# Fitting a nanobody around a tyrosine on an ATP synthase subunit

A tyrosine on one strand of the target meets side chains from two nanobody loops and the framework between them. It belongs to a bacterial protein containing the N-terminal domain of the ATP synthase F1 delta/epsilon subunit. All structures and binding outcomes here are computed predictions, with nothing measured at the bench.

The target: MAVAGKLSLEVITPQGVAVREEVDSVVAPGVEGYLEVLPGHTTFLSALQVGQLSYVKDGQERFFRVGEGVLEVLEDRVLVLVESADPIENSGL

The starting nanobody: EVQLVESGGGLVQPGGSLRLSCAASGFTFSFLAMSWVRQAPGKGLEWVATIFRNPSYTDYVDSVKGRFTISRDNAKKSLYLQMNSLRAEDTAVYYCAKLTSAGGGKAYRGQGTLVTVSS

Predicted starting complex, target first:
Amino acid sequence: MAVAGKLSLEVITPQGVAVREEVDSVVAPGVEGYLEVLPGHTTFLSALQVGQLSYVKDGQERFFRVGEGVLEVLEDRVLVLVESADPIENSGL
Amino acid sequence: EVQLVESGGGLVQPGGSLRLSCAASGFTFSFLAMSWVRQAPGKGLEWVATIFRNPSYTDYVDSVKGRFTISRDNAKKSLYLQMNSLRAEDTAVYYCAKLTSAGGGKAYRGQGTLVTVSS
Repeated sequence: MAVAGKLSLEVITPQGVAVREEVDSVVAPGVEGYLEVLPGHTTFLSALQVGQLSYVKDGQERFFRVGEGVLEVLEDRVLVLVESADPIENSGL
Repeated sequence: EVQLVESGGGLVQPGGSLRLSCAASGFTFSFLAMSWVRQAPGKGLEWVATIFRNPSYTDYVDSVKGRFTISRDNAKKSLYLQMNSLRAEDTAVYYCAKLTSAGGGKAYRGQGTLVTVSS
């Protein structure tokens, strides 16, 4: 049990790995609405639409604008394969 | 026990406005992203809007952008949806929702509040 209550997040684009972090939660733009991933040993696959992906690490929330793709959850590993992933500054009115 | 209670629905004419409220209890409201979803008669659920833990970050389905505004008041454990320039196609039961549909959590929504937009 390496890190209880954490997710291993990878966000991968054609340009490479945009995020590789141990995080507390992930929020992602599923094609049928936003979804949140929490630790809990669930297998899940979802298509993603263009939108905002966020994660929380050590109380800090980080945001990325992502393109279309897929999100896979397997044993608290979250793999996000998207067309693009660009950090967002606090400008998302 | 998690509870979400929606209110503020009603009958309104096209072009009118309504403000929906959602009172939340039984969880730490300020730690979670929250959404509004709706269900039109005979249709499936449609995502409408999301507000993130940081309330400066929001997103909307294209059909409501510029007309609807999602907001939250963490001190009151409340979620809001300001709906302006309402159209007949906005007629639906509106639900607030806790974003827990993945990762082994339960998805929660309240009983809903009916919005009818009709002449």

Numbering runs sequentially along each chain, without an antibody scheme. The tyrosine is the target's Tyr34. The binder's CDR2 loop covers it and reaches target Phe63, while CDR1 and CDR3 approach target Glu36. Each mutant is made from, and compared with, the best design so far.

## The loops around Tyr34

Binder Ala33 rests on target Val27, while binder Ala102 touches target Val37 and Phe44 and shares a backbone hydrogen bond with Glu36. How do alanine 33 to methionine and alanine 102 to phenylalanine rate together? Very harmful to predicted binding. No reliable complex emerges, perhaps because one or both sites lack room.

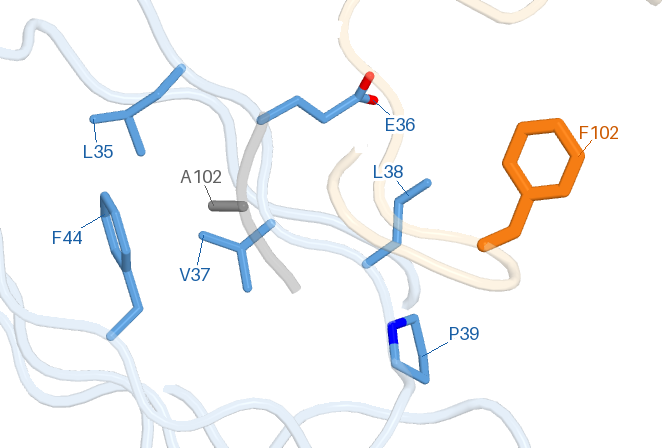
Alanine 102 to phenylalanine, overlaid on the earlier pose near target Val37 and Phe44, with the old side chain gray, the new orange and target residues blue. In every panel, a dashed line is a polar contact in that particular model; the discussion ignores those that don't recur across predictions.

Binder Leu32 grazes target Glu36, and binder Tyr57 lies against target Phe63, Ile88 and Asn90, hydrogen bonding to the backbone of Glu89 and Asn90. What do leucine 32 to phenylalanine and tyrosine 57 to leucine do to affinity? Predicted affinity falls sharply, and the binder's placement becomes uncertain. Losing the ring at 57 may contribute.

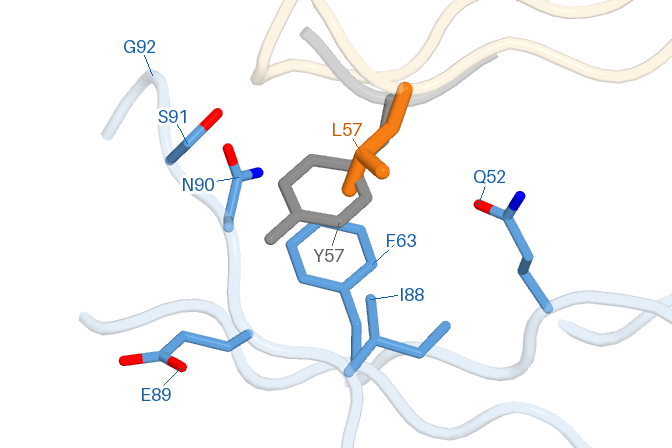
Tyrosine 57 to leucine, beside target Phe63, Ile88 and Asn90.

Binder Thr50 touches target Tyr34, binder Phe52 sits among target Val27, Tyr34, Gln52, Ser54 and Phe63, and binder Ser56 brushes target Gly92. Does combining threonine 50 to methionine, phenylalanine 52 to valine and serine 56 to threonine outperform the start? No, it is predicted to do far worse, with no dependable fit. Valine may be too short to span the patch that phenylalanine covers.

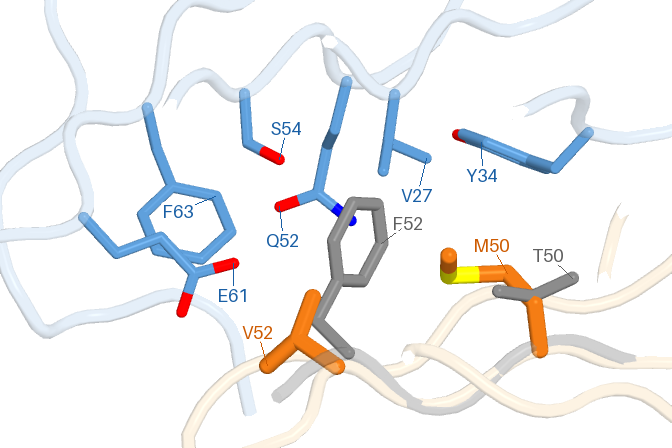
Phenylalanine 52 to valine and threonine 50 to methionine, overlaid near target Val27 and Tyr34.

Binder Asp59 leans on target Tyr34 and hydrogen bonds to it, while binder Gly104 skims target Thr42. Do aspartate 59 to glutamine and glycine 104 to histidine, together with threonine 50 to methionine, strengthen binding? No, modelled binding is much weaker and the interface unresolved. Two replacements border Tyr34, making that region a plausible cause.

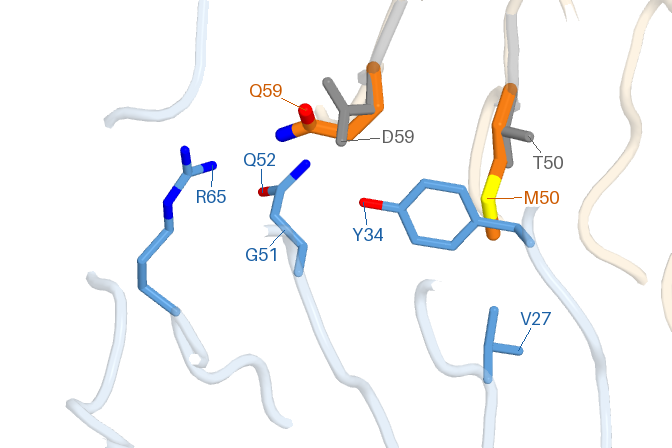
Aspartate 59 to glutamine and threonine 50 to methionine, overlaid near target Tyr34.

Is aspartate 59 to tryptophan, changing only that partner of target Tyr34, deleterious? Yes, severely so in the prediction, which finds no convincing arrangement. A bulky ring probably cannot substitute for a small carboxylate suited to accepting a hydrogen bond from tyrosine.

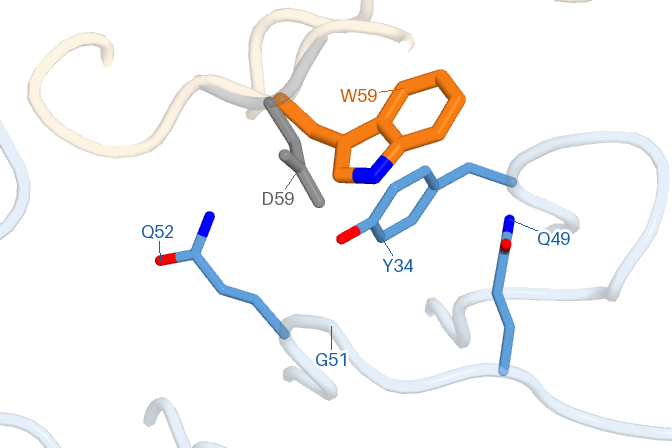
Aspartate 59 to tryptophan, overlaid near target Tyr34 and Gln52.

Binder Leu99 contacts target Tyr34 and Glu36, and binder Tyr57 covers target Phe63. Would tyrosine 57 to serine with leucine 99 to tryptophan strengthen, weaken or preserve binding? Weaken it greatly, by this prediction, leaving no trustworthy contacts. Lost packing at 57 or crowding at 99 could be responsible.

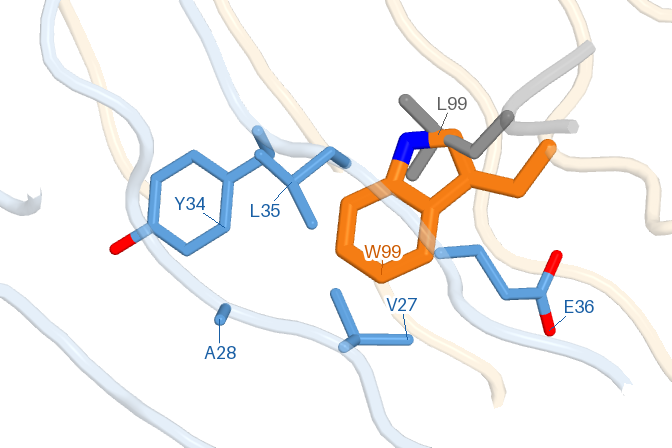
Leucine 99 to tryptophan, overlaid near target Tyr34 and Glu36.

How should we rate phenylalanine 52 to leucine, serine 56 to threonine and leucine 99 to arginine, which alter two contacts with target Tyr34 and a glancing one with Gly92? As very harmful to computed binding. The binder has no clear position, possibly because a flat ring is lost or a charge enters a greasy contact.

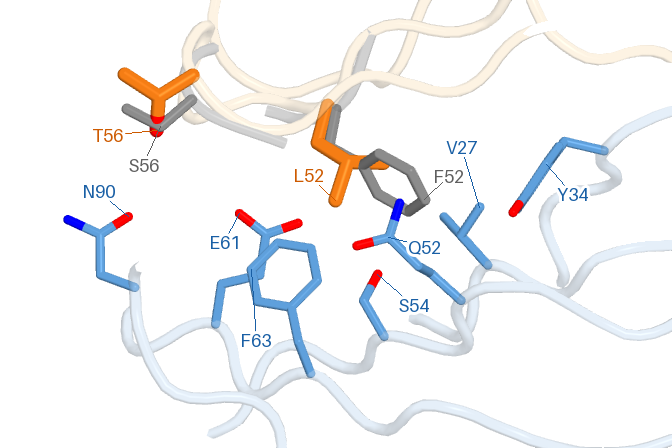
Phenylalanine 52 to leucine and serine 56 to threonine, overlaid near target Tyr34, Phe63 and Asn90.

## The Glu36 strand and the Phe63 patch

In CDR3, Thr100 only just reaches target Glu36, and Ser101 lightly touches target Leu35 and Glu36. How do threonine 100 to valine and serine 101 to isoleucine affect affinity? Predicted affinity increases, and both replacements are carried forward.

Binder Val100 now meets target Leu38. Binder Ile101 nestles against target Leu35, Val37 and Phe44, and its backbone hydrogen bonds with those of Glu36 and Leu38. Binder Ala33 and Leu99 also gain backbone bonds to target Glu36, although binder Tyr57 and Ala102 lose their packing against target Asn90 and Phe44, respectively. Hydrophobic side chains probably help CDR3 lie along the target like an extra strand, though the credit cannot be divided between them.

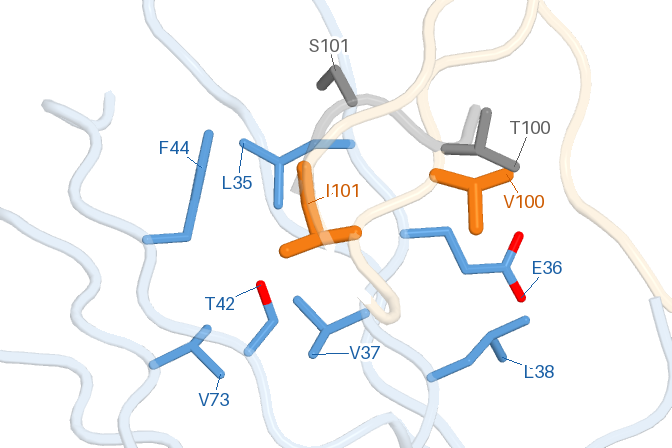
Serine 101 to isoleucine and threonine 100 to valine near target Leu35, Leu38 and Phe44, with the old binder overlaid on the new pose.

Binder Ile101 now occupies that hydrophobic patch, and binder Tyr57 still touches target Phe63. Does tyrosine 57 to glutamine with isoleucine 101 to arginine beat the best design so far? No, its predicted binding is far poorer, without a settled orientation. Both replacements bring polar groups to oily surfaces, a likely mismatch.

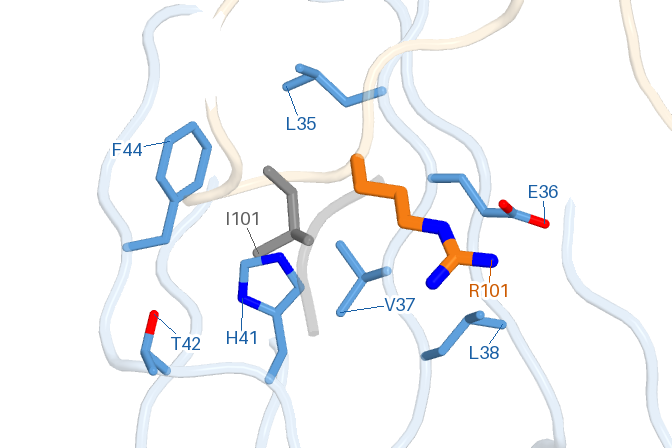
Isoleucine 101 to arginine, beside target Leu35, Val37 and Phe44.

Binder Phe27 has no consistent target contact, whereas binder Phe52 bridges target Tyr34 and Phe63. Do phenylalanine 27 to asparagine and phenylalanine 52 to leucine strengthen binding? No, it is expected to be much weaker, and no credible complex appears. Leucine at 52 is again a suspect, but changing 27 could also disturb CDR1.

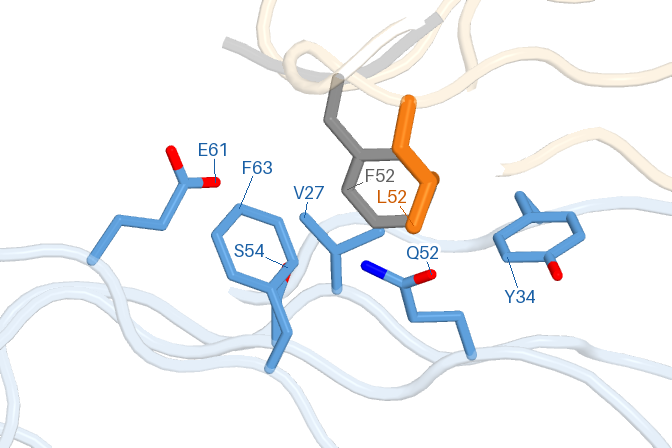
Phenylalanine 52 to leucine, among target Val27, Tyr34 and Phe63.

Is tyrosine 57 to tryptophan, enlarging the ring against target Phe63, deleterious? Yes, predicted binding suffers greatly. Tryptophan touches target Gln52, Phe63, Ile88, Glu89 and Asn90, a broader footprint that does not explain the loss.

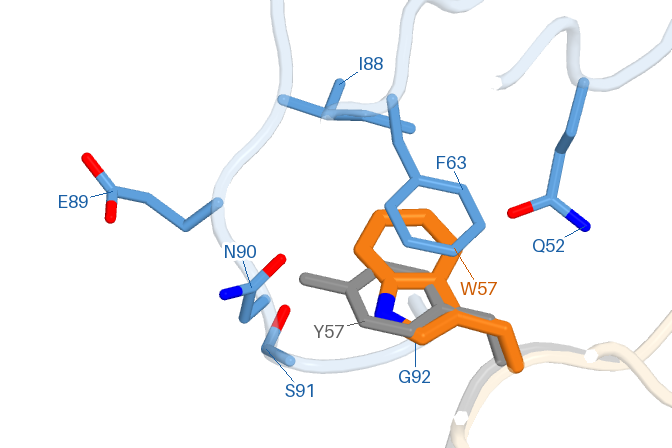
Tyrosine 57 to tryptophan, beside target Gln52, Phe63 and Ile88.

Binder Asp59 bonds to target Tyr34, and binder Ile101 lies on target Leu35, Val37 and Phe44. Would aspartate 59 to glutamine with isoleucine 101 to tyrosine strengthen, weaken or preserve binding? Weaken it substantially, by the computed estimate, with the geometry left uncertain. Glutamine may misplace the hydrogen bond, or tyrosine may overfill the patch.

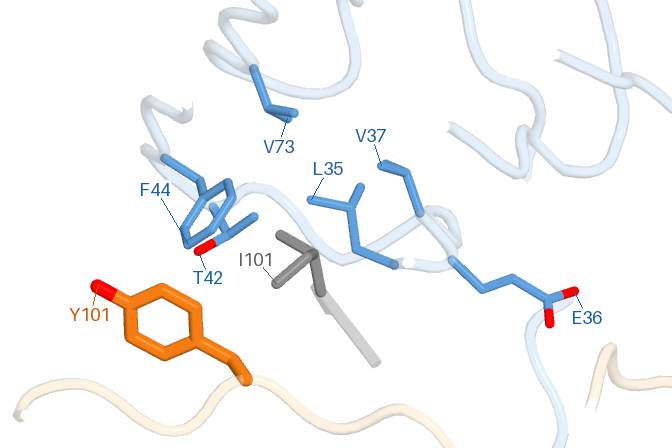
Isoleucine 101 to tyrosine, overlaid near target Val37 and Phe44.

## The side chains beside Tyr34

Binder Leu99 now touches target Leu35 and pairs with the backbone of Glu36. How does leucine 99 to asparagine rate alongside aspartate 59 to tyrosine, at the Tyr34 contact? Very harmful, according to the prediction, which cannot place the binder reliably. Another large ring at 59 may be enough to account for this.

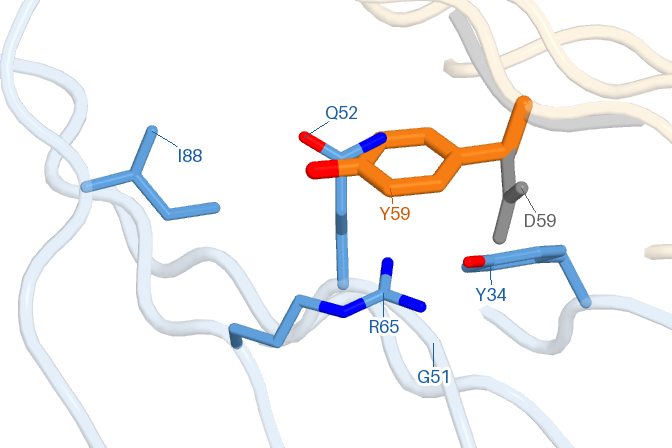
Aspartate 59 to tyrosine, overlaid near target Tyr34 and Gln52.

What happens to affinity with leucine 32 to lysine, at the fringe of target Glu36, and aspartate 59 to isoleucine, against target Tyr34? Modelled affinity drops steeply, with no well-defined interface. Isoleucine's side chain cannot hydrogen bond, which may outweigh any attraction between lysine and glutamate.

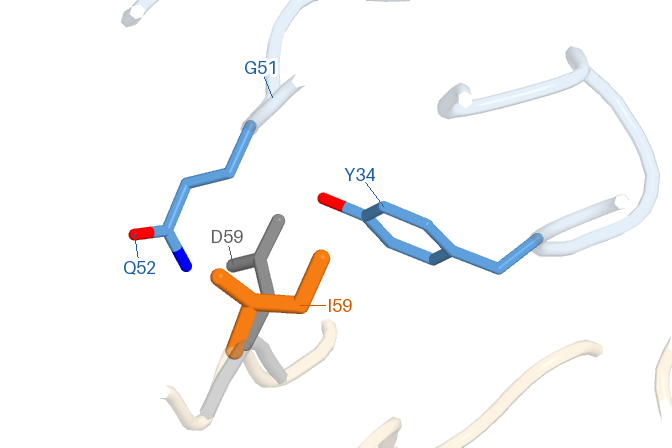
Aspartate 59 to isoleucine, overlaid near target Tyr34.

Binder Thr50 makes a compact contact with target Tyr34. Does threonine 50 to phenylalanine outperform the best design so far? No, it is predicted to bind less well. The ring reaches both Tyr34 and Val27 on the target, but binder Ala33 loses its own contact with Val27, suggesting that the added bulk displaces a neighbor.

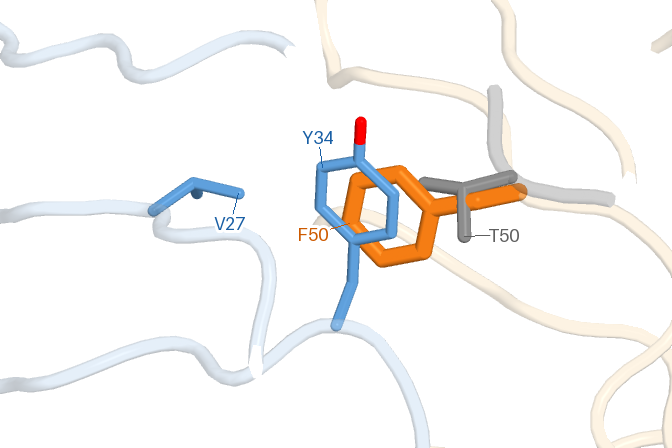
Threonine 50 to phenylalanine, beside target Val27 and Tyr34.

## The flanks at Phe63, Phe44 and Glu36

Binder Tyr57 rests on target Phe63, binder Ile101 on the Phe44 patch, and binder Ala102 on target Leu38. Do tyrosine 57 to phenylalanine, isoleucine 101 to leucine and alanine 102 to glycine strengthen binding? Yes, predicted binding is stronger, and all three are kept.

Binder Phe57 contacts target Phe63 and Ile88, so the hydroxyl appears dispensable. Binder Leu101 retains both backbone bonds and the packing against target Val37 and Phe44. Binder Gly102 skims target Leu38, Pro39, Gly40 and Thr42, perhaps letting CDR3 follow the surface more closely. No single replacement can claim the gain.

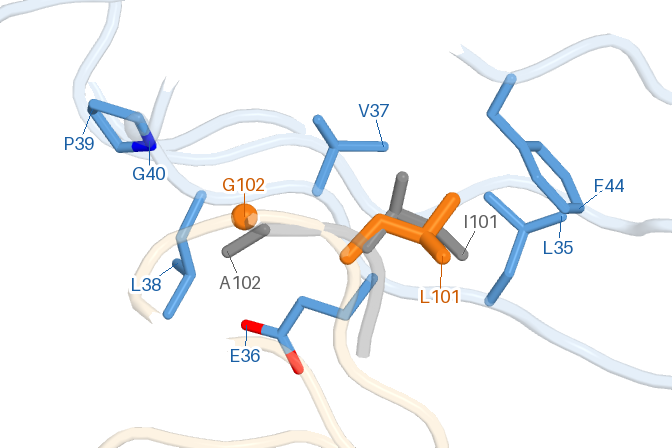
Isoleucine 101 to leucine and alanine 102 to glycine, beside target Val37, Leu38 and Phe44.

Binder Phe31 brushes target Glu36, binder Phe52 spans target Tyr34 and Phe63, and binder Val100 meets target Leu38. Is combining phenylalanine 31 to histidine, phenylalanine 52 to tyrosine and valine 100 to leucine deleterious? Yes, computed binding is far worse, with no secure placement. An added hydroxyl may fit poorly at 52, though the other replacements could matter too.

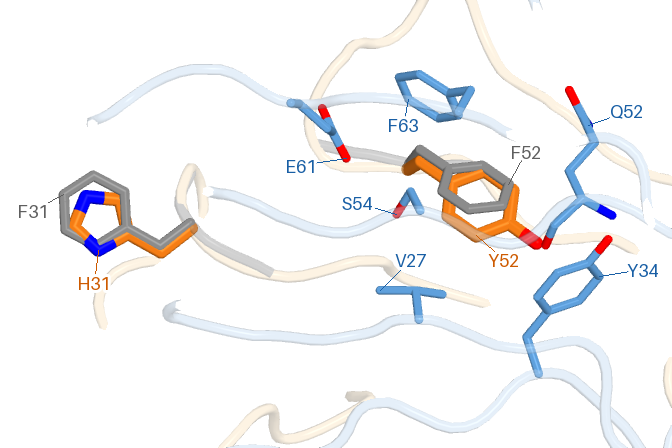
Phenylalanine 52 to tyrosine and phenylalanine 31 to histidine, overlaid with target Val27, Tyr34 and Phe63.

Binder Leu32 still makes only passing contact with target Glu36. Would leucine 32 to histidine strengthen, weaken or preserve binding? Strengthen it, by this prediction, and the replacement stays. Histidine presses against Glu36 and hydrogen bonds to it. Binder Leu101 gains contact with target Leu35, while binder Ala33 gives up its backbone bond to Glu36. A compact hydrogen bond donor probably suits the carboxylate better than a hydrocarbon does.

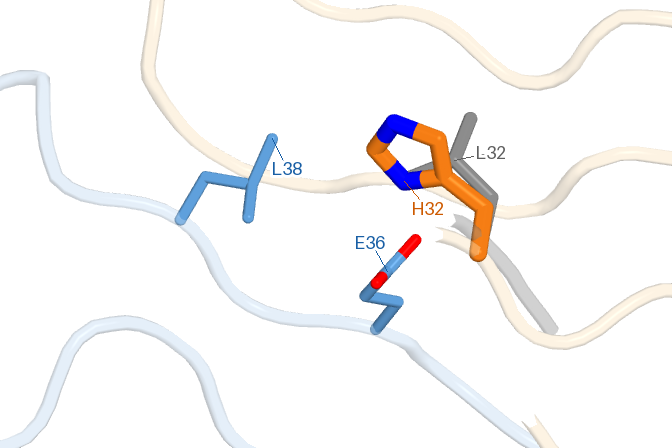
Leucine 32 to histidine, beside target Glu36 and Leu38.

## The whole interface

The best design overall carries His32, Phe57, Val100, Leu101 and Gly102. It is predicted to bind far better than the start, with a confidently modelled interface.

Its sequence: EVQLVESGGGLVQPGGSLRLSCAASGFTFSFHAMSWVRQAPGKGLEWVATIFRNPSFTDYVDSVKGRFTISRDNAKKSLYLQMNSLRAEDTAVYYCAKLVLGGGGKAYRGQGTLVTVSS

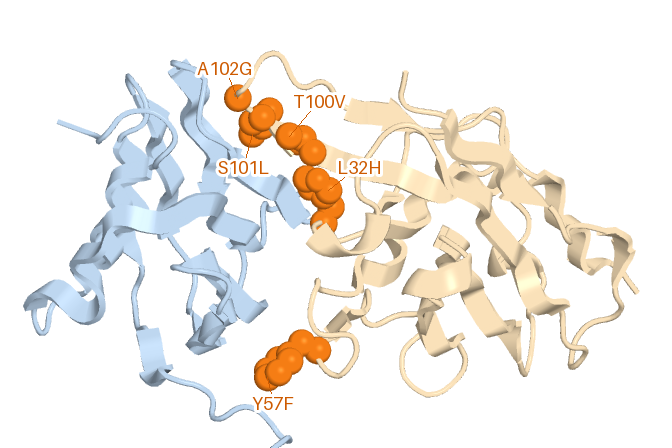
The final complex, with the target pale blue, the binder pale orange and side chains that differ from the start as orange spheres.

Around target Tyr34, the predictions favor keeping the binder's Trp47, a small Thr50, the hydrogen-bonding Asp59 and a Phe52 that reaches across to target Phe63. At binder position 57 they favor a single aromatic ring against Phe63 and Ile88.

Along the target's Glu36 strand, they favor histidine at binder position 32 and medium-sized hydrophobic side chains at 100 and 101, with the backbones of 99 and 101 pairing with the strand. Binder Gly102 and Gly103 continue the backbone bonding to target Thr42 and Pro39, respectively.

The clearest things to avoid are tryptophan at binder positions 57 or 59 and phenylalanine at 50, each predicted to weaken binding on its own. Mutants with several replacements also argue, less directly, against other changes to Phe52 or Asp59, against replacing Leu99, and against arginine or tyrosine at 101.